# Side-chain changes in a minibinder against a Patescibacteria acetyltransferase

The target is an acetyltransferase from the Patescibacteria group, possibly a single domain of it.

Target sequence: MRIGQDSIIGYRAFLDGRAPLIIGDHVDIASEVMIYNSEHDLADPGFTATNSPVKIGDYVFIGPRAIIMPGVTVGRGAVIAGGAVVTKDVPEFTIVAGVPAKPIGERSNTHPEYRLGRARLFQ

Starting binder: QELPSILRIDASDPNKSYAMQLEYDADGRVRAIHLRDADGREFVATYDTPNTLVGRVGDQVVRIAVENV

Computed backbone of the complex, before any changes:
């Protein structure tokens, strides 16, 4: 499991590291977000677990109580609305919402350079 | 190489969130978690019990459950 610089993790977040989980820089993960990277295949007669890596790009915002399903890549600058269930890859700077999550718009700032933490006292 | 782990974040104040960086030992297990609060205060969570890291800054307490797989 890797968490990038200036990435903020909310209260009661669940981060599954049973497969590779990469969280980029300047990622804002709100409260009660769940990220899974292991699941069972209901069509498999053996009902075996499948491990599928998850990648969260830089400057992604994940709203409260959102769920990221195994094998999903969330592109740089994407926005996951609160309560969304993300079952498919999300393109860069795309806003997705709902269950299952679907595109509802595009992020206006395509050149983010912000920091989520406070500026250091002597910068 | 980092070993598989599951993290569950619990804090004394549910309205607080933290920047995090994981520190791994030579065996690839989580040894410590470096945190920064919204005020820019930096602190370190270390094991209190075999499965829980605890960090303190001011009056804040952060508990992080770690399941090493």
């Amino acid at each position: 499991m890797r968490i990038g610089q200036d990435s903020i993790i909310g209260y009661r977040a669940f981060l599954d590291g049973r497969a590779p989980l990469i969280i980029g820089d300047h990622v804002d993960i709100a409260s009660e977000v769940m990220i899974y990277n292991s699941e069972h295949d209901l069509a498999d007669p053996g009902f075996t677990a499948t491990n599928s890596p998850v990648k969260i790009g830089d400057y992604v915002f994940i709203g409260p109580r959102a769920i990221i399903m195994p094998g999903v890549t969330v592109g740089r600058g994407a926005v996951i609305a609160g309560g969304a269930v993300v079952t498919k890859d999300v393109p860069e700077f795309t806003i997705v919402a709902g269950v299952p999550a679907k595109p509802i718009g595009e992020r206006s700032n395509t050149h983010p350079e912000y920091r989520l933490g406070r500026a250091r006292l002597f910068q | 190489q980092e070993l598989p782990s599951i993290l569950r974040i619990d804090a004394s104040d549910p309205n607080k969130s933290y920047a995090m960086q994981l520190e791994y030992d030579a065996d690839g297990r989580v040894r410590a978690i470096h945190l920064r609060d919204a005020d820019g205060r930096e602190f370190v969570a270390t094991y209190d019990t075999p499965n829980t890291l605890v960090g303190r800054v001011g009056d804040q307490v952060v508990r992080i459950a770690v399941e090493n797989v």

All structures and binding effects described here are computed rather than measured.

## R8L+Q21W+A38P

Predicted affinity for R8L+Q21W+A38P goes down. The mutations put hydrophobic side chains on the binder's first two strands and a proline in a loop. Neither this candidate nor the starting binder docks reliably, so no contact explains the decline.

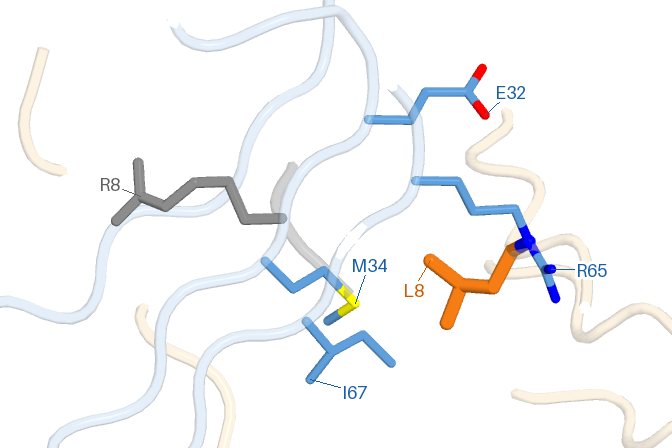
R8L near target E32, M34, R65 and I67, with the old binder overlaid on the new pose (old side chain gray, new orange, target residues blue). Throughout, dashed lines are the polar contacts of just the one model drawn; the discussion ignores those that don't recur across predictions.

## Q21L

The Q21L variant's predicted affinity sinks below that of the parent sequence, still the starting binder. Leucine replaces a polar amide on the second strand, but the placement on the target remains uncertain.

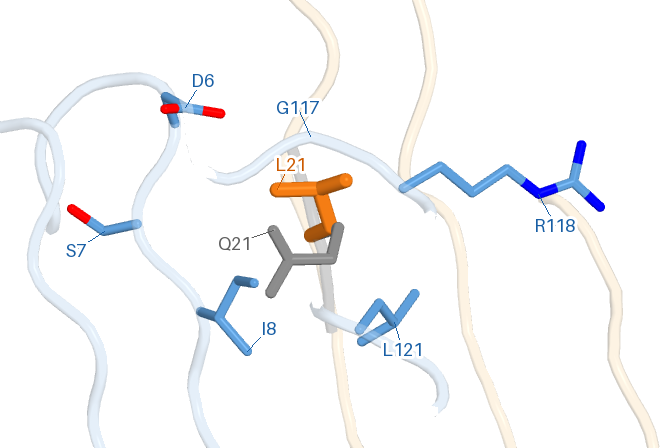
Q21L near target D6, S7, I8 and R118, with the old binder overlaid on the new pose.

## S5E+I6Y+L7I

S5E+I6Y+L7I is predicted to be unfavorable for binding. The first strand gains a negative charge, an aromatic ring and a β-branched residue. No dependable complex emerges, and the three effects cannot be separated.

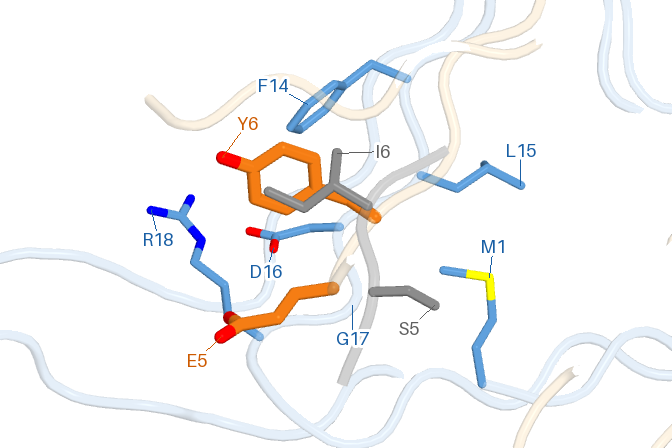
I6Y and S5E near target M1, F14, L15 and R18.

## M20E

With M20E, computed affinity falls. A carboxylate replaces a flexible, nonpolar side chain on the second strand. Such a charge is costly to bury, although the uncertain docking cannot show whether that happens here.

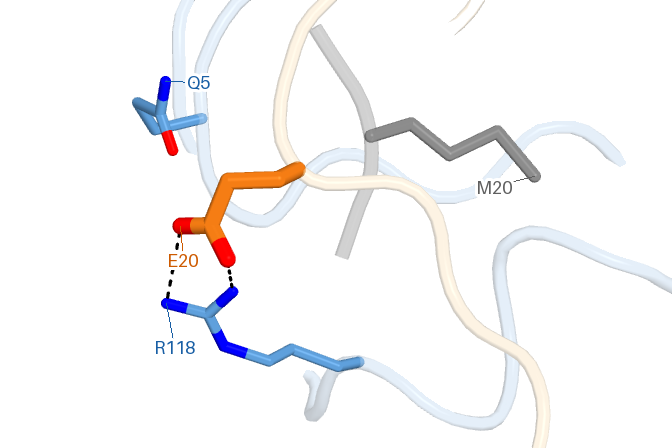
M20E near target Q5 and R118, with the old binder overlaid on the new pose.

## S5D

The S5D variant's affinity is expected to drop below the parent's. Aspartate is charged and generally a poor strand former, a possible drawback on the first strand. The binding mode stays unresolved.

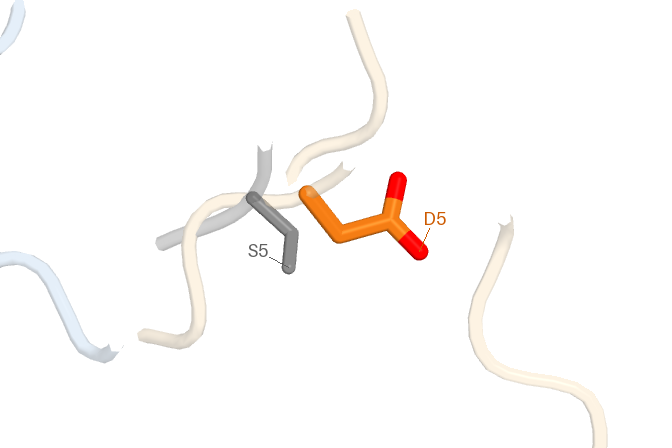
S5D, with the old binder overlaid on the new pose and no target residue close enough to draw.

## L7M+M20K+R36A

L7M+M20K+R36A is modelled as unfavorable for binding. The first strand gains flexibility in one side chain, the second gains a positive charge and the third loses one. There are no trustworthy contacts to interpret.

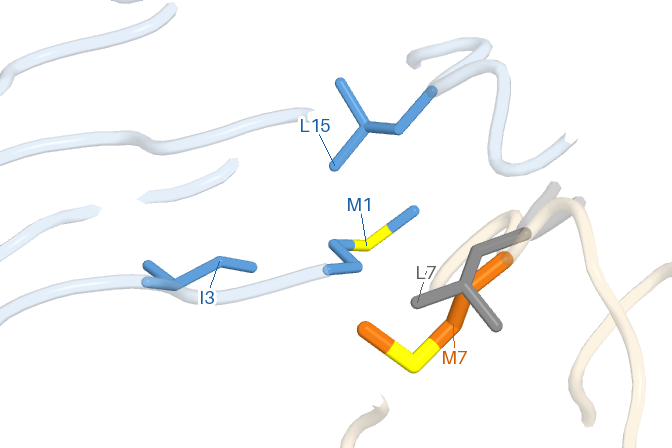
L7M near target M1, I3 and L15.

## L7V

For L7V, predicted affinity moves down. Valine suits a strand but has less reach than leucine. With the complex still ill defined, the cause is unclear.

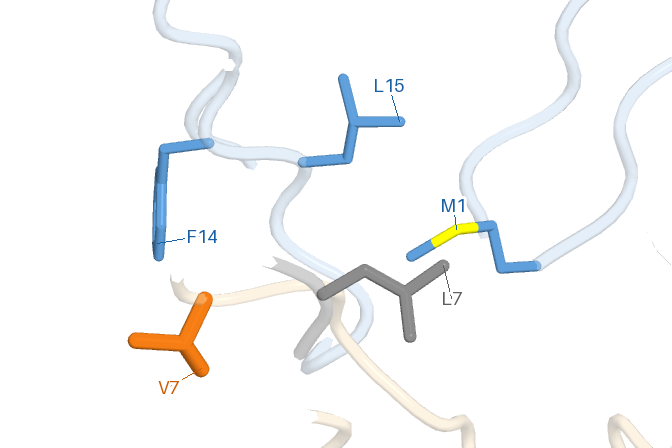
L7V near target M1, F14 and L15.

## A19R

The A19R variant's computed affinity falls short of the parent's. A long cationic side chain replaces a methyl group on the second strand without settling the binder into place. The starting binder remains the parent sequence.

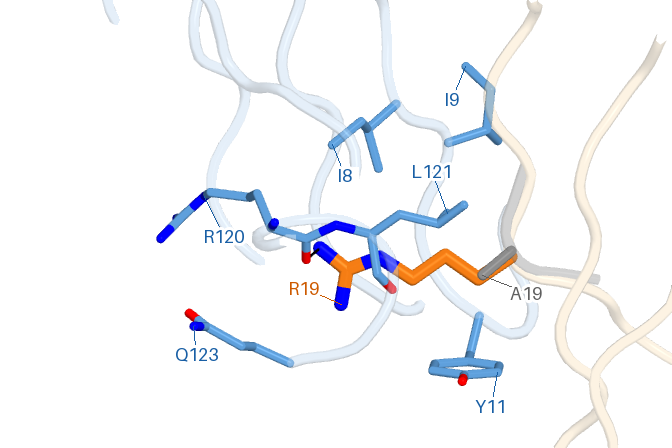
A19R near target I8, I9, Y11 and R120, with the old binder overlaid on the new pose.

## S5V

S5V is predicted to be strongly favorable for binding. A well-defined complex now appears, in which binder V5 rests against target M1 and forms a backbone hydrogen bond with target G17.

Valine is nonpolar and favors an extended backbone, so it plausibly steadies the first strand while offering methionine a hydrophobic partner. Serine, aspartate and glutamate, the last tried only in combination, suit that role less well. S5V is carried forward as the parent sequence.

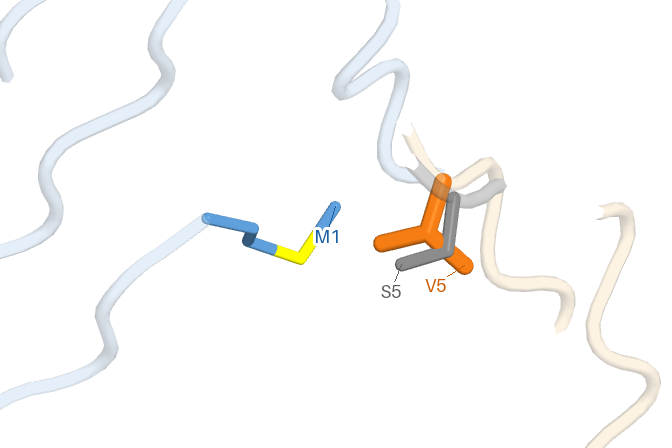
S5V beside target M1.

## L7M+Y18I+A19F

Predicted affinity for L7M+Y18I+A19F drops sharply. In the parent, binder L7 touches target M1 and pairs its backbone with target L15. Binder Y18 pairs with target I9, while binder A19 only grazes target S7 and I8. The candidate loses its defined placement, perhaps because both pairing strands are disturbed, but no single mutation can be blamed.

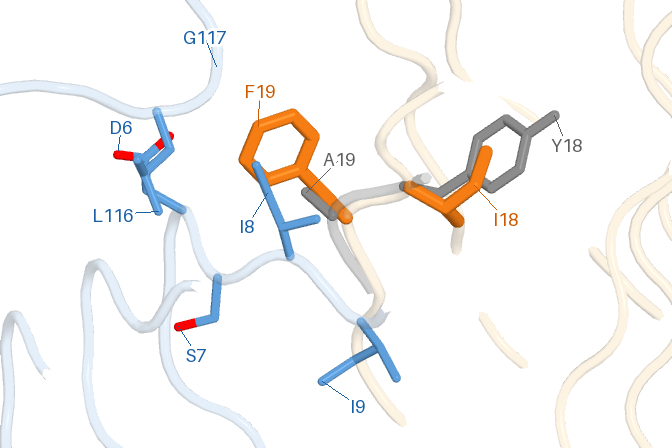
A19F and Y18I near target D6, S7, I8 and I9.

## P4Y+K16H+Y18I

The P4Y+K16H+Y18I variant's predicted affinity sinks far below the parent's. Before mutation, binder P4 lies against target R18, binder K16 skims target Y11 and R120, and binder Y18 makes its backbone bond to target I9. Afterward, docking is again unreliable. Y18I is shared with the previous candidate, which makes it suspect, though it is never tested alone.

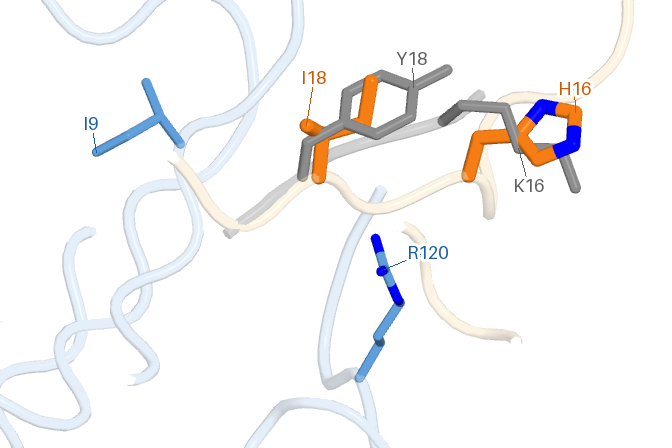
Y18I and K16H near target I9 and R120, with the variant overlaid on the earlier design's pose.

## V69W

V69W is computed to be strongly unfavorable for binding. The binder's C-terminal residue touches target R18 as either valine or tryptophan, so the contacts do not explain the loss. An indole can stack with arginine, but its bulk may be awkward here.

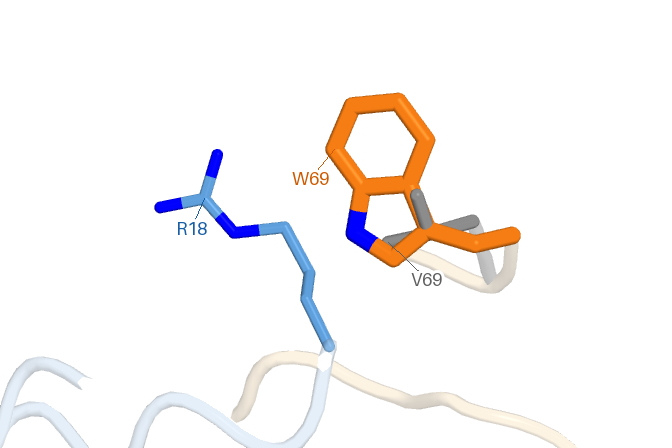
V69W beside target R18.

## A11V+P14Y+A19E

With A11V+P14Y+A19E, expected affinity falls steeply. Binder V11 meets target Y11 more fully than alanine does, and binder Y14 keeps the proline's contact with that residue. Binder E19 leaves alanine's faint contacts with target S7 and I8 and hydrogen-bonds to the backbone of target D6, bringing two negative charges together.

Elsewhere, binder Q21 gains hydrogen bonds to the backbone of target I3 and G4. However, binder M20 loses its backbone pairing with target S7, and binder R36 its salt bridge to target D6. Repulsion may unsettle this region, although E19 is not isolated.

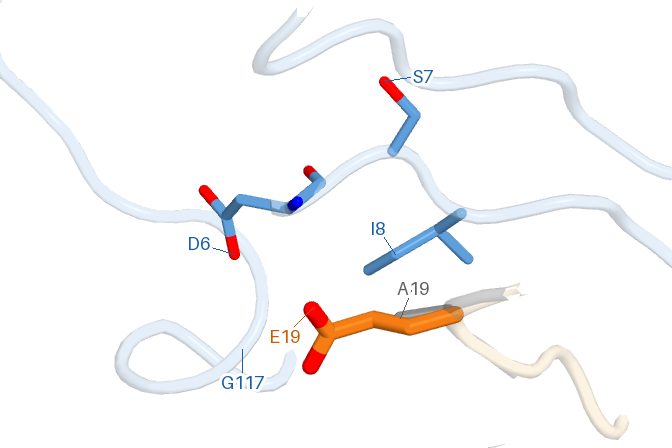
A19E near target D6, S7, I8 and G117.

## Q21E

The Q21E variant's modelled affinity falls below the parent's. On the second strand, glutamine brushes target I3, G4 and Q5, whereas glutamate lies against target F122. A phenyl ring offers little compensation for a charge. Since leucine also fares worse in the starting binder, a neutral polar group may suit this position.

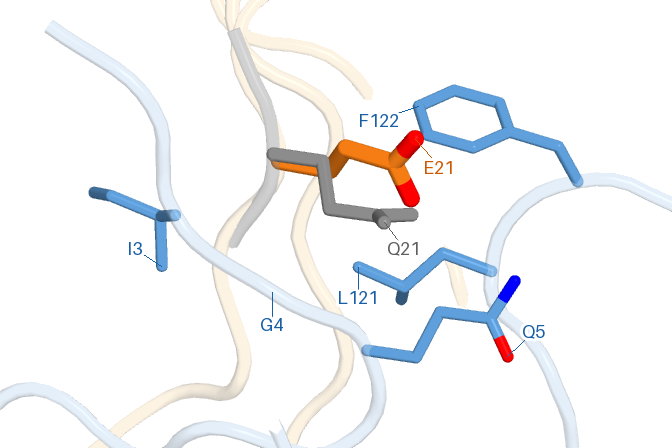
Q21E near target I3, G4, Q5 and F122.

## R8Q

R8Q is predicted to be unfavorable for binding. Binder R8, on the first strand, lies against target F14, while glutamine makes only glancing contact with target R12 and A13. Arginine's long chain and flat, cationic tip probably complement the aromatic ring better.

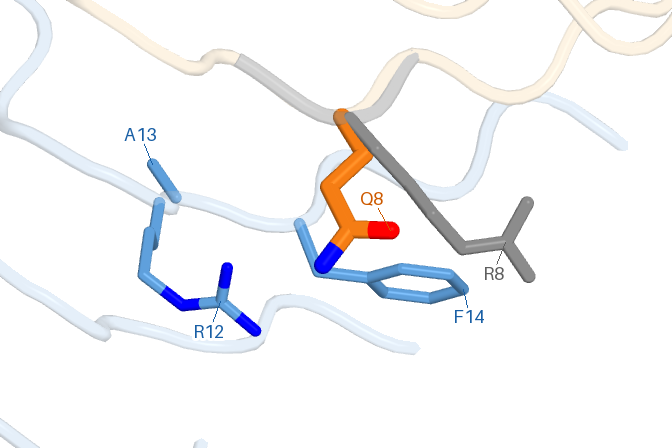
R8Q near target R12, A13 and F14.

## Q1S+A11Y+S17A

Predicted affinity for Q1S+A11Y+S17A rises sharply. At binder position 11, alanine scarcely reaches target Y11. Tyrosine spreads across target I9, G10 and Y11 and hydrogen-bonds to the backbone of target I9. Nearby, binder I9 trades contact with target L15 for target R12.

The two loop mutations change little. Binder position 1 has no lasting contact, and position 17 keeps its light touch on target I8, I9, G10 and R120. The tyrosine, with its broad ring and hydroxyl, is thus the likeliest contributor, though it is not tested alone. All three mutations join S5V in the parent sequence.

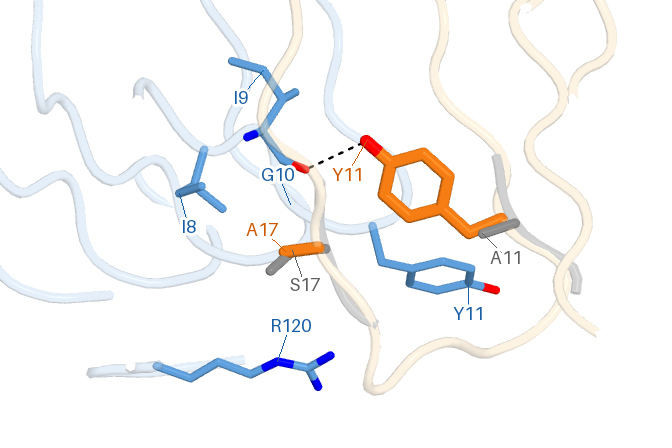
S17A and A11Y near target I8, I9, G10, Y11 and R120.

## R8V+L22M+Y24W

The R8V+L22M+Y24W variant's computed affinity drops far below the new parent's. Binder V8 still touches target F14. On the second strand, M22 keeps leucine's contact with target I3 but loses target M1. Binder W24 leans on target M1 without tyrosine's hydrogen bond to its backbone. A looser hold on the target's N-terminus is one possible cause, and losing the arginine is another.

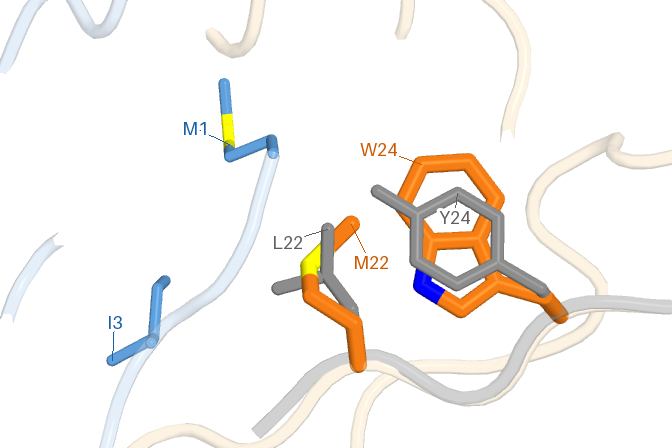
L22M and Y24W near target M1 and I3.

## Y11M+M20R+Q21K

Y11M+M20R+Q21K is predicted to be strongly unfavorable for binding, and the complex loses definition. In the parent, binder Y11 covers target I9 through Y11, and binder Q21 meets target G4 and Q5. Binder M20 nestles against target I3 and I9 while pairing with the backbone of target S7. Removing the ring and placing positive charges at this largely nonpolar patch could both contribute.

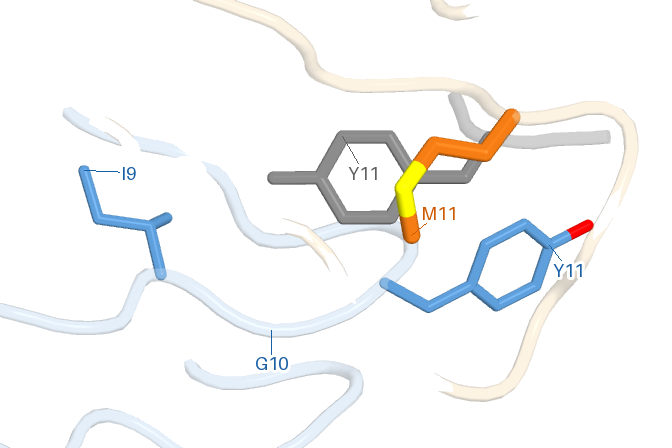
Y11M near target I9, G10 and Y11.

## What the target favors

The best design overall carries Q1S+S5V+A11Y+S17A, with a confidently modelled interface and much stronger predicted binding than the start.

Final binder: SELPVILRIDYSDPNKAYAMQLEYDADGRVRAIHLRDADGREFVATYDTPNTLVGRVGDQVVRIAVENV

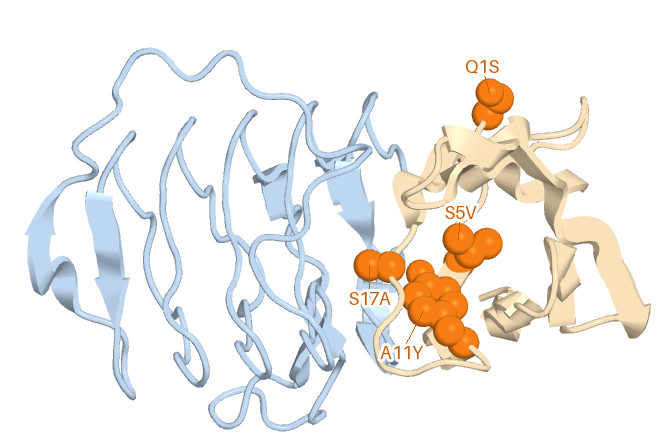
The final complex, with the target pale blue, the binder pale orange and the side chains that differ from the start as orange spheres.

The predictions favor two binder strands paired with the target's N-terminal segment. Binder V5, L7 and I9 form backbone hydrogen bonds with target G17, L15 and R12/A13, respectively, while binder Y18 and M20 pair with target I9 and S7.

Hydrophobic side chains at binder positions 5, 7, 20 and 22 cover target M1, I3 and I9, and valine at position 5 has the clearest individual support. The models also favor tyrosines at binder positions 11 and 24 to reach the target backbone, arginine at 8 against target F14, and glutamine at 21. Salt bridges join binder E2 to target R2 and binder R36 to target D6.

The predictions argue against acidic residues at binder positions 5, 20 and 21, and against tryptophan at 69. On evidence from combined mutations only, they also discourage replacing binder Y18 with isoleucine, placing a negative charge beside target D6, or putting a positive one at binder position 20.